Researcher: The target is a GIY-YIG nuclease family protein from Eubacteriales, possibly a single domain: MTERQKQLRDAYKAMKPPMGVYIFECLPTGKAYLGAAQDLRGRMNGTRFKLESGFYPCKSLLADWKQYGSEQFRIEVLETLAYDEKDEARTDYREDLEALRDLIAERYPEHEFLRT

The starting minibinder is: MSEKYREEAFEDLEEWLEENPGLSVKEVIEEMLDDIEKKIKKYKNSPGGEPYYNFFVEIRKILKEELKKYQ

Predicted complex (target, then binder):
Amino acid sequence: MTERQKQLRDAYKAMKPPMGVYIFECLPTGKAYLGAAQDLRGRMNGTRFKLESGFYPCKSLLADWKQYGSEQFRIEVLETLAYDEKDEARTDYREDLEALRDLIAERYPEHEFLRT
Amino acid sequence: MSEKYREEAFEDLEEWLEENPGLSVKEVIEEMLDDIEKKIKKYKNSPGGEPYYNFFVEIRKILKEELKKYQ
């Protein structure tokens, strides 16, 4: 591993990317696919990559994606979750993210959760 | 880079297990590999398909290794 590679890796680990809850809403059906992620951009981009490739485990979302196409989806961040300022060493926010996702899900009568 | 694909493969496996609660881990891996083989064939030498092909080749390696634990 080069010194430059180590520096880039260390900078990435020190990053605090926006985290929170996101949606892939199929507009023709009104079905909301809700997810929570500690790296929203990475998760949403990765999900789009896998859906476009045709390889994604949520059969409902993949079927809707294939039937209606990406242009018929509302894909956006619904709410961000702030990092714990009092514990800068904390690296795991899964429980907090899932609690926020569950609260937001009350707004969507027809929804399905994507893996956190 | 191999670490990234490994992390991605196990995240995908966990998602596929959650979506298929009636299947064993072995059965889920086998189902994923069957689909992955089709995707590799689809994207091999396909214009614009190289990122997908590379992704699936790496995920296949990792899942085949994991499958050995269930033989």

Where do they meet?

Modeller: The binder's three helices cover the target's stretch from Phe49 to Cys58, and the first also reaches the target's Arg115. All structures and binding changes here are computed predictions, unconfirmed by measurement.

Researcher: Taking binder mutations in turn, what does p.Asp12Gln do?

Modeller: Asp12, in helix 1, forms a salt bridge with the target's Lys50. The variant underperforms in silico. Gln12 rests against the target's Phe55 and Pro57, which apparently doesn't repay the lost charge pairing.

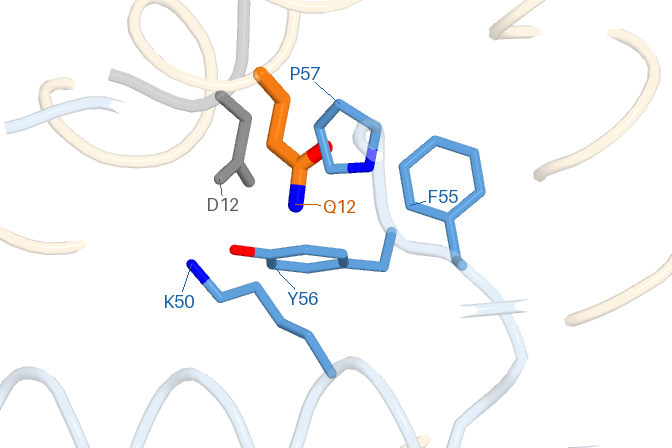
Position 12 with p.Asp12Gln (old side chain gray, new orange), near target Lys50, Phe55, Tyr56 and Pro57 (blue). In every panel, a dashed line is a polar contact in that particular model; the text goes by what most predictions agree on, which may be fewer bonds.

Researcher: And p.Phe55Glu, in helix 3?

Modeller: The binder's Phe55 lies against the target's Phe49 and Lys50. The predicted loss is large. No reliable pose emerges, perhaps because a carboxylate is a poor partner for an aromatic surface.

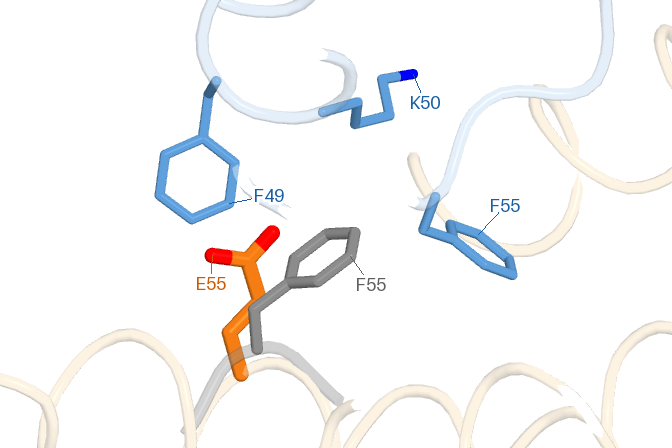
The p.Phe55Glu variant overlaid on the baseline pose, with target Phe49, Lys50 and Phe55.

Researcher: What about p.Glu18Asp?

Modeller: Glu18, in helix 1, leans on the target's Arg115. The mutation is expected to enhance affinity and enters the baseline. Asp18 forms a salt bridge with that arginine, so the shorter side chain may place its charge better.

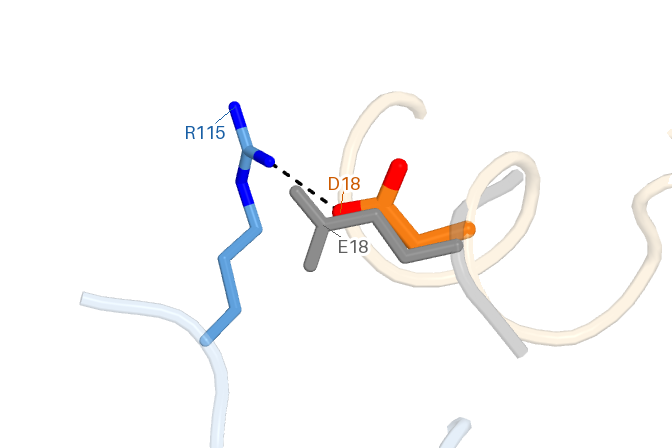
Mutation p.Glu18Asp beside target Arg115.

Researcher: Next door, p.Glu19Tyr?

Modeller: Glu19 touches the target's Pro57 and sits near the like charge of its Glu112. This is a predicted gain, and it is kept. Tyr19 covers the target's Pro57 and Cys58, while binder Glu15 gains a hydrogen bond to target Tyr56. Rings pack well on proline, and relief of repulsion may also help.

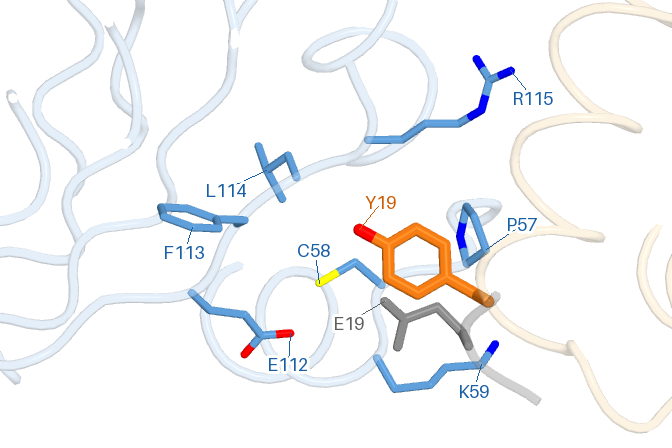
Mutation p.Glu19Tyr among target Pro57, Cys58, Glu112 and Arg115.

Researcher: How does p.Tyr52Ala fare?

Modeller: Tyr52, in helix 3, spans the target's Phe49, Glu52 and Ser53. The change is predicted to weaken binding. Ala52 only grazes Phe49, probably leaving that surface uncovered.

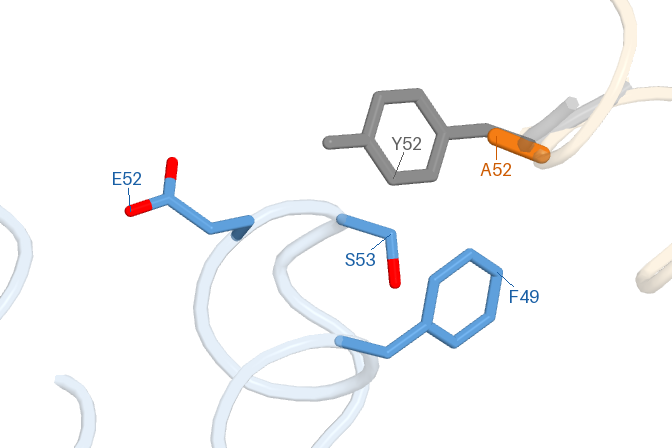
Mutation p.Tyr52Ala with target Phe49, Glu52 and Ser53.

Researcher: What happens with p.Glu14Asp?

Modeller: Glu14, in helix 1, has a salt bridge to the target's Arg115. Predicted affinity is essentially unchanged, and the baseline stands. Asp14 hardly reaches the arginine, suggesting that this bridge is dispensable, perhaps because binder Asp18 supplies another.

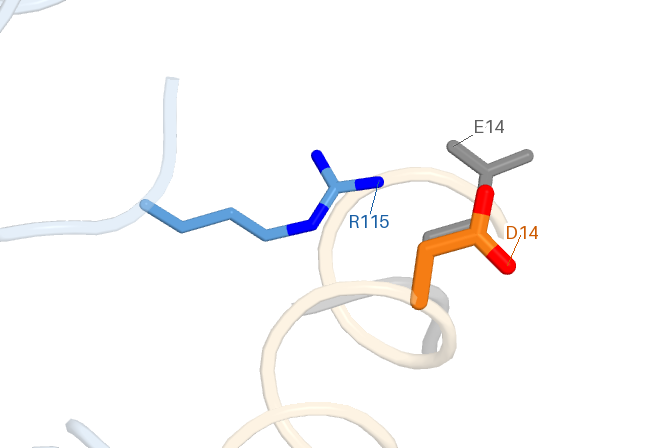
Mutation p.Glu14Asp beside target Arg115.

Researcher: Now p.Tyr19Gln, p.Asp35Glu and p.Pro51Glu together?

Modeller: On the target, Tyr19 covers Pro57 and Cys58, Asp35 from helix 2 meets Phe55, and Pro51 from helix 3 brushes Phe49. The combination underperforms in silico. Gln19 and Glu35 keep those partners and Glu51 packs against Phe49, but binder Glu15 loses its hydrogen bond. The missing ring may matter, though no mutation is isolated.

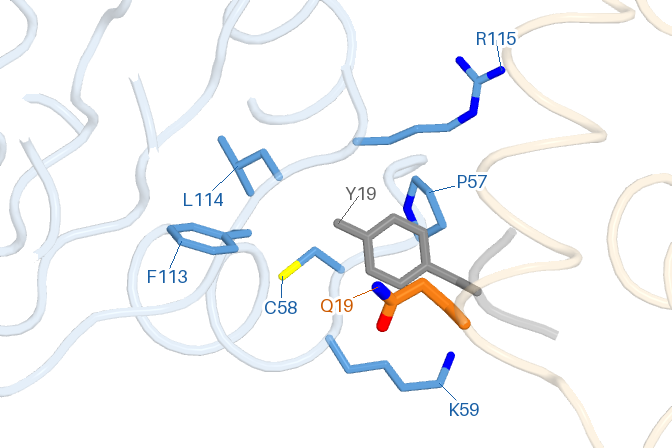
Mutation p.Tyr19Gln near target Pro57, Cys58 and Arg115.

Researcher: And p.Asp35Ala alone?

Modeller: Asp35 rests on the target's Phe55. Alanine is expected to reduce affinity. It touches the same ring, so the contacts don't explain the result.

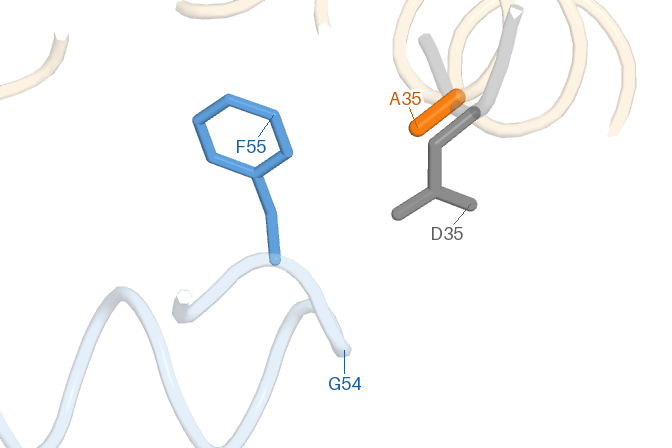
Mutation p.Asp35Ala with target Gly54 and Phe55.

Researcher: What does p.Pro51Trp give?

Modeller: Pro51 only skims the target's Phe49. The variant shows a large predicted loss. Trp51 does pack against Phe49, but binder Tyr43 loses its packing on target Ser53, so the bulk may disturb the neighbouring fit.

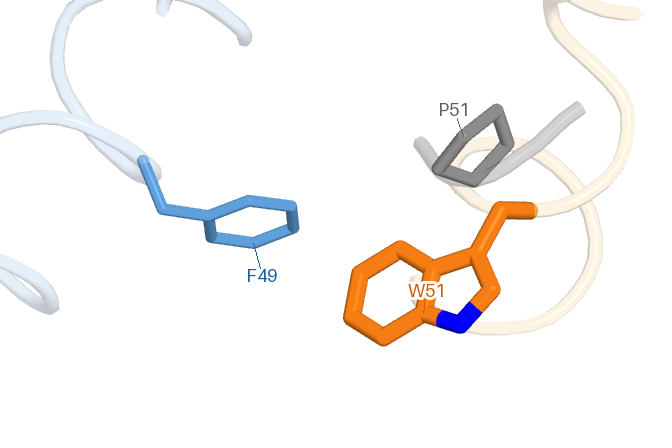
Mutation p.Pro51Trp beside target Phe49.

Researcher: Take p.Glu7Arg, p.Tyr19Asp and p.Lys39Ala as a set.

Modeller: Glu7, in helix 1, has no lasting contact. Tyr19 covers target Pro57 and Cys58, and Lys39, in helix 2, lies on target Gly54. The set is predicted to weaken binding. Arg7 stays unengaged, Asp19 keeps Pro57 and hydrogen bonds to the Cys58 backbone, and Ala39 just brushes target Ser53. Binder Glu15 loses its links to target Lys50 and Tyr56. New hydrogen bonds seem not to compensate, but the blame can't be divided.

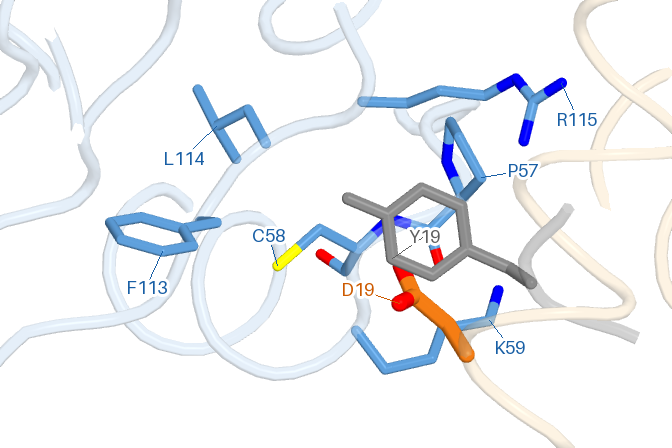
Mutation p.Tyr19Asp near target Pro57, Cys58 and Arg115.

Researcher: How about p.Tyr19Arg?

Modeller: Starting again from tyrosine on the target's Pro57 and Cys58, this is expected to reduce affinity sharply. Arg19 keeps both, adding a salt bridge to target Glu112 and a hydrogen bond to the Phe113 backbone. However, binder Glu15 loses the same links, and Asp18 stops packing on target Arg115. An attractive new pair may come at the neighbours' expense.

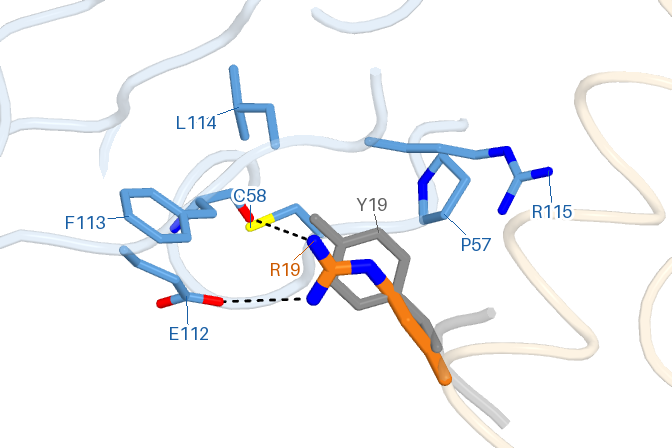
Mutation p.Tyr19Arg with target Pro57, Cys58, Glu112, Phe113 and Arg115.

Researcher: And p.Lys39Ser?

Modeller: Lys39 lies along the target's Gly54. Serine brings a predicted loss. It hydrogen bonds to the target's Ser53 backbone, but binder Tyr43 gives up its own bond there. Despite extra contacts elsewhere, the long chain's cover of Gly54 is probably missed.

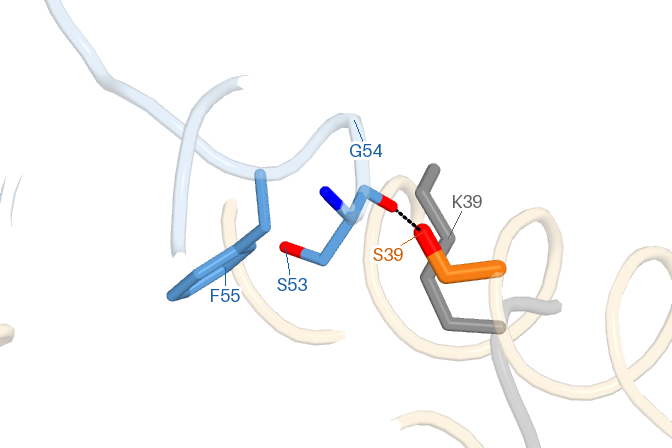
Mutation p.Lys39Ser with target Ser53, Gly54 and Phe55.

Researcher: What is the effect of p.Trp16Ile?

Modeller: Trp16, in helix 1, contacts the target's Phe55, Tyr56 and Pro57. The variant underperforms in silico. Ile16 retains Phe55 and Pro57, while binder Glu15 loses its links to target Lys50 and Tyr56. The broad ring probably supports that arrangement better.

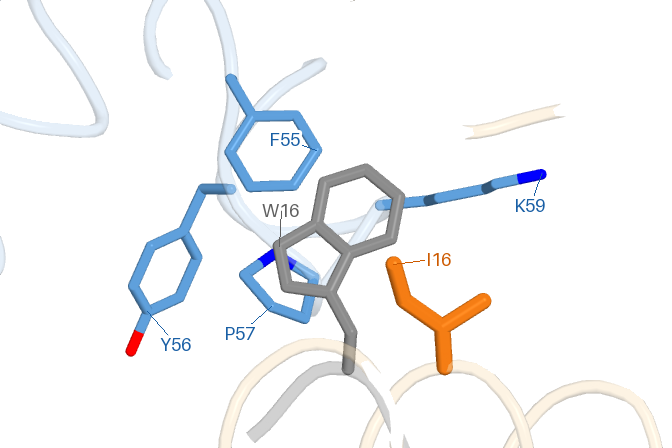
Mutation p.Trp16Ile with target Phe55, Tyr56, Pro57 and Lys59.

Researcher: Consider p.Glu11Tyr, p.Asp35Ala and p.Phe55Trp.

Modeller: Glu11, in helix 1, has no consistent partner, Asp35 meets target Phe55, and binder Phe55 sits on target Phe49. The predicted gain is large, and all three enter the baseline. Tyr11 packs against the target's Arg43 and Arg115, hydrogen bonding to Arg43 and the Arg115 backbone. Trp55 reaches the target's Phe49, Lys50 and Phe55, and Ala35 keeps its contact. Since alanine alone was unfavourable, the new rings are the likelier cause, though neither is isolated.

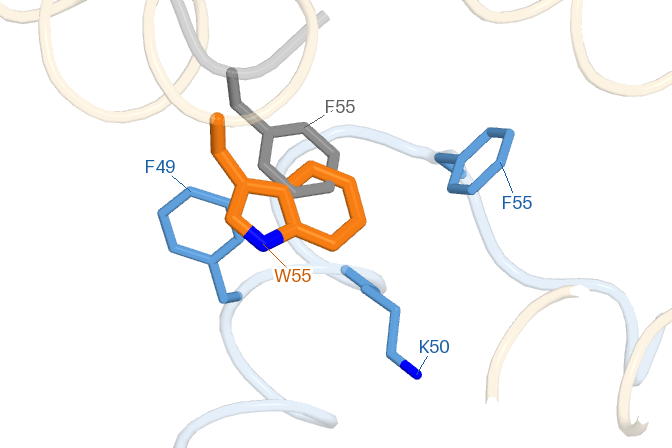
Mutation p.Phe55Trp with target Phe49, Lys50 and Phe55.

Researcher: What of p.Asp18Gly, p.Tyr19Ile and p.Phe56Tyr?

Modeller: On the target, Asp18 pairs with Arg115, Tyr19 covers Pro57 and Cys58, and Phe56 from helix 3 meets Ser53 and Phe55. Together they are predicted to weaken binding greatly. The pose is too uncertain to read. Glycine removes a charge and can loosen a helix, but any of the three could be responsible.

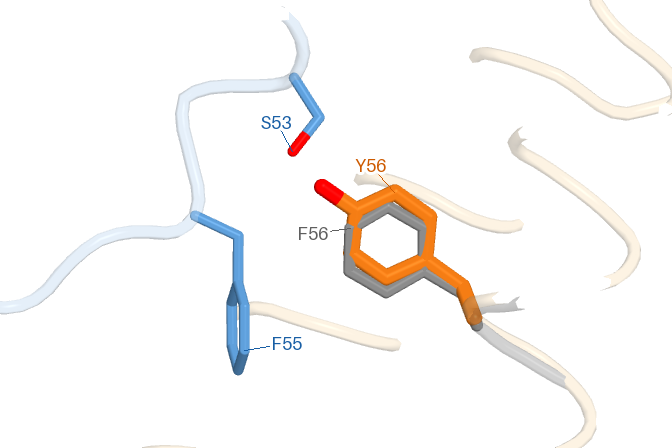
The variant containing p.Phe56Tyr overlaid on the baseline pose, with target Ser53 and Phe55.

Researcher: And p.Tyr11Glu, p.Tyr19Gln and p.Lys39Gln?

Modeller: Tyr11 engages both target arginines, Tyr19 covers target Pro57 and Cys58, and Lys39 touches target Gly54 and hydrogen bonds to the Ser53 backbone. This variant underperforms badly in silico. Glu11 finds no stable partner, while the glutamines keep their packing but Gln39 lacks the hydrogen bond. Losing Tyr11's contacts plausibly accounts for part of it.

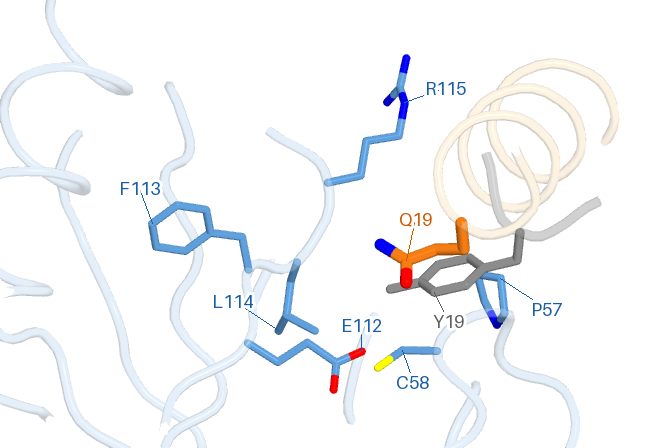
Mutation p.Tyr19Gln near target Pro57, Cys58, Glu112 and Arg115.

Researcher: How do p.Glu7Arg, p.Asp18Glu and p.Pro51Trp combine?

Modeller: Glu7 has no regular partner, Asp18 bridges to target Arg115, and Pro51 grazes target Phe49. They are expected to reduce affinity. Each replacement behaves much like its predecessor, salt bridge included, although binder Tyr52 leaves target Glu52. The contacts explain little, but the changes at 18 and 51 both fit earlier single-mutation results.

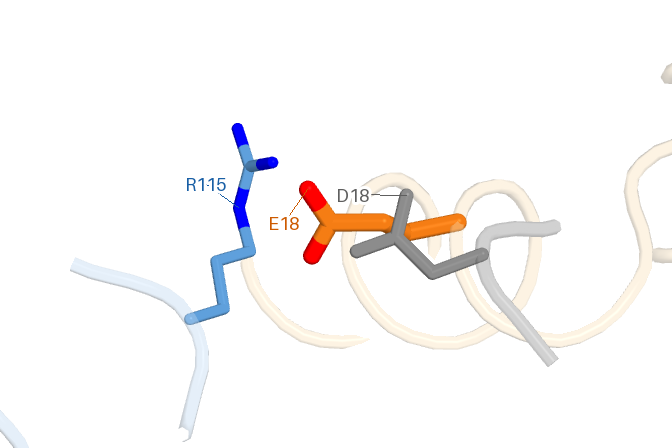
Mutation p.Asp18Glu beside target Arg115.

Researcher: What does p.Ile36Trp do?

Modeller: Ile36, in helix 2, packs against the target's Phe55. The predicted loss is large. No dependable pose remains, possibly because tryptophan is too big for the space.

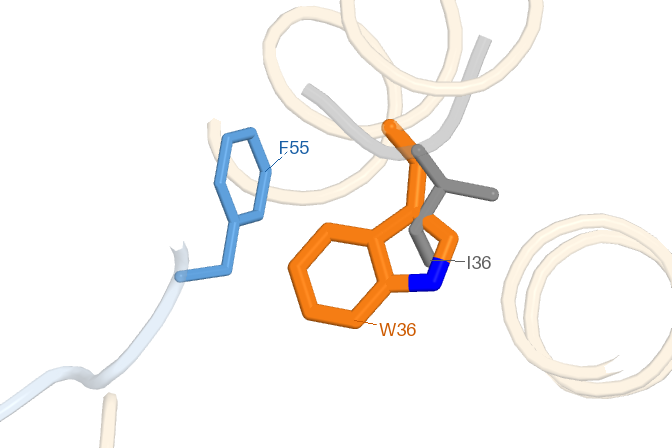
Mutation p.Ile36Trp beside target Phe55.

Researcher: Which design comes out best overall?

Modeller: The one carrying p.Glu11Tyr, p.Glu18Asp, p.Glu19Tyr, p.Asp35Ala and p.Phe55Trp. It far outperforms the start in silico, with a confidently modelled interface. Its sequence is: MSEKYREEAFYDLEEWLDYNPGLSVKEVIEEMLDAIEKKIKKYKNSPGGEPYYNWFVEIRKILKEELKKYQ

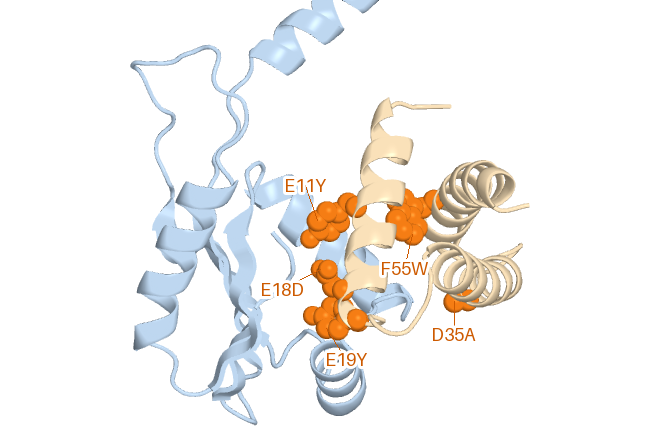
The whole final complex, with the target pale blue, the binder pale orange and side chains that differ from the start as orange spheres.

Researcher: So what does this target want from a binder?

Modeller: The predictions favor nonpolar, largely aromatic cover over the target's Phe49, Phe55 and Pro57, supplied by binder Trp16, Tyr19, Ile36, Tyr52, Trp55 and Phe56. Around that, they favor acids facing the target's positive charges, with binder Asp12 at Lys50 and Asp18 at Arg115, while position 14 accepts either acid. Binder Glu15 links target Lys50 and Tyr56, and the long Lys39 suits the target's Gly54. Tyr11 against the target's arginines belongs to the best combination, though its own share is unknown.

They disfavor glutamate at binder position 55, smaller residues at 16, 39 and 52, tryptophan at 36 or 51, and arginine at 19. An added salt bridge or hydrogen bond is no assurance of a predicted gain when neighbouring contacts give way.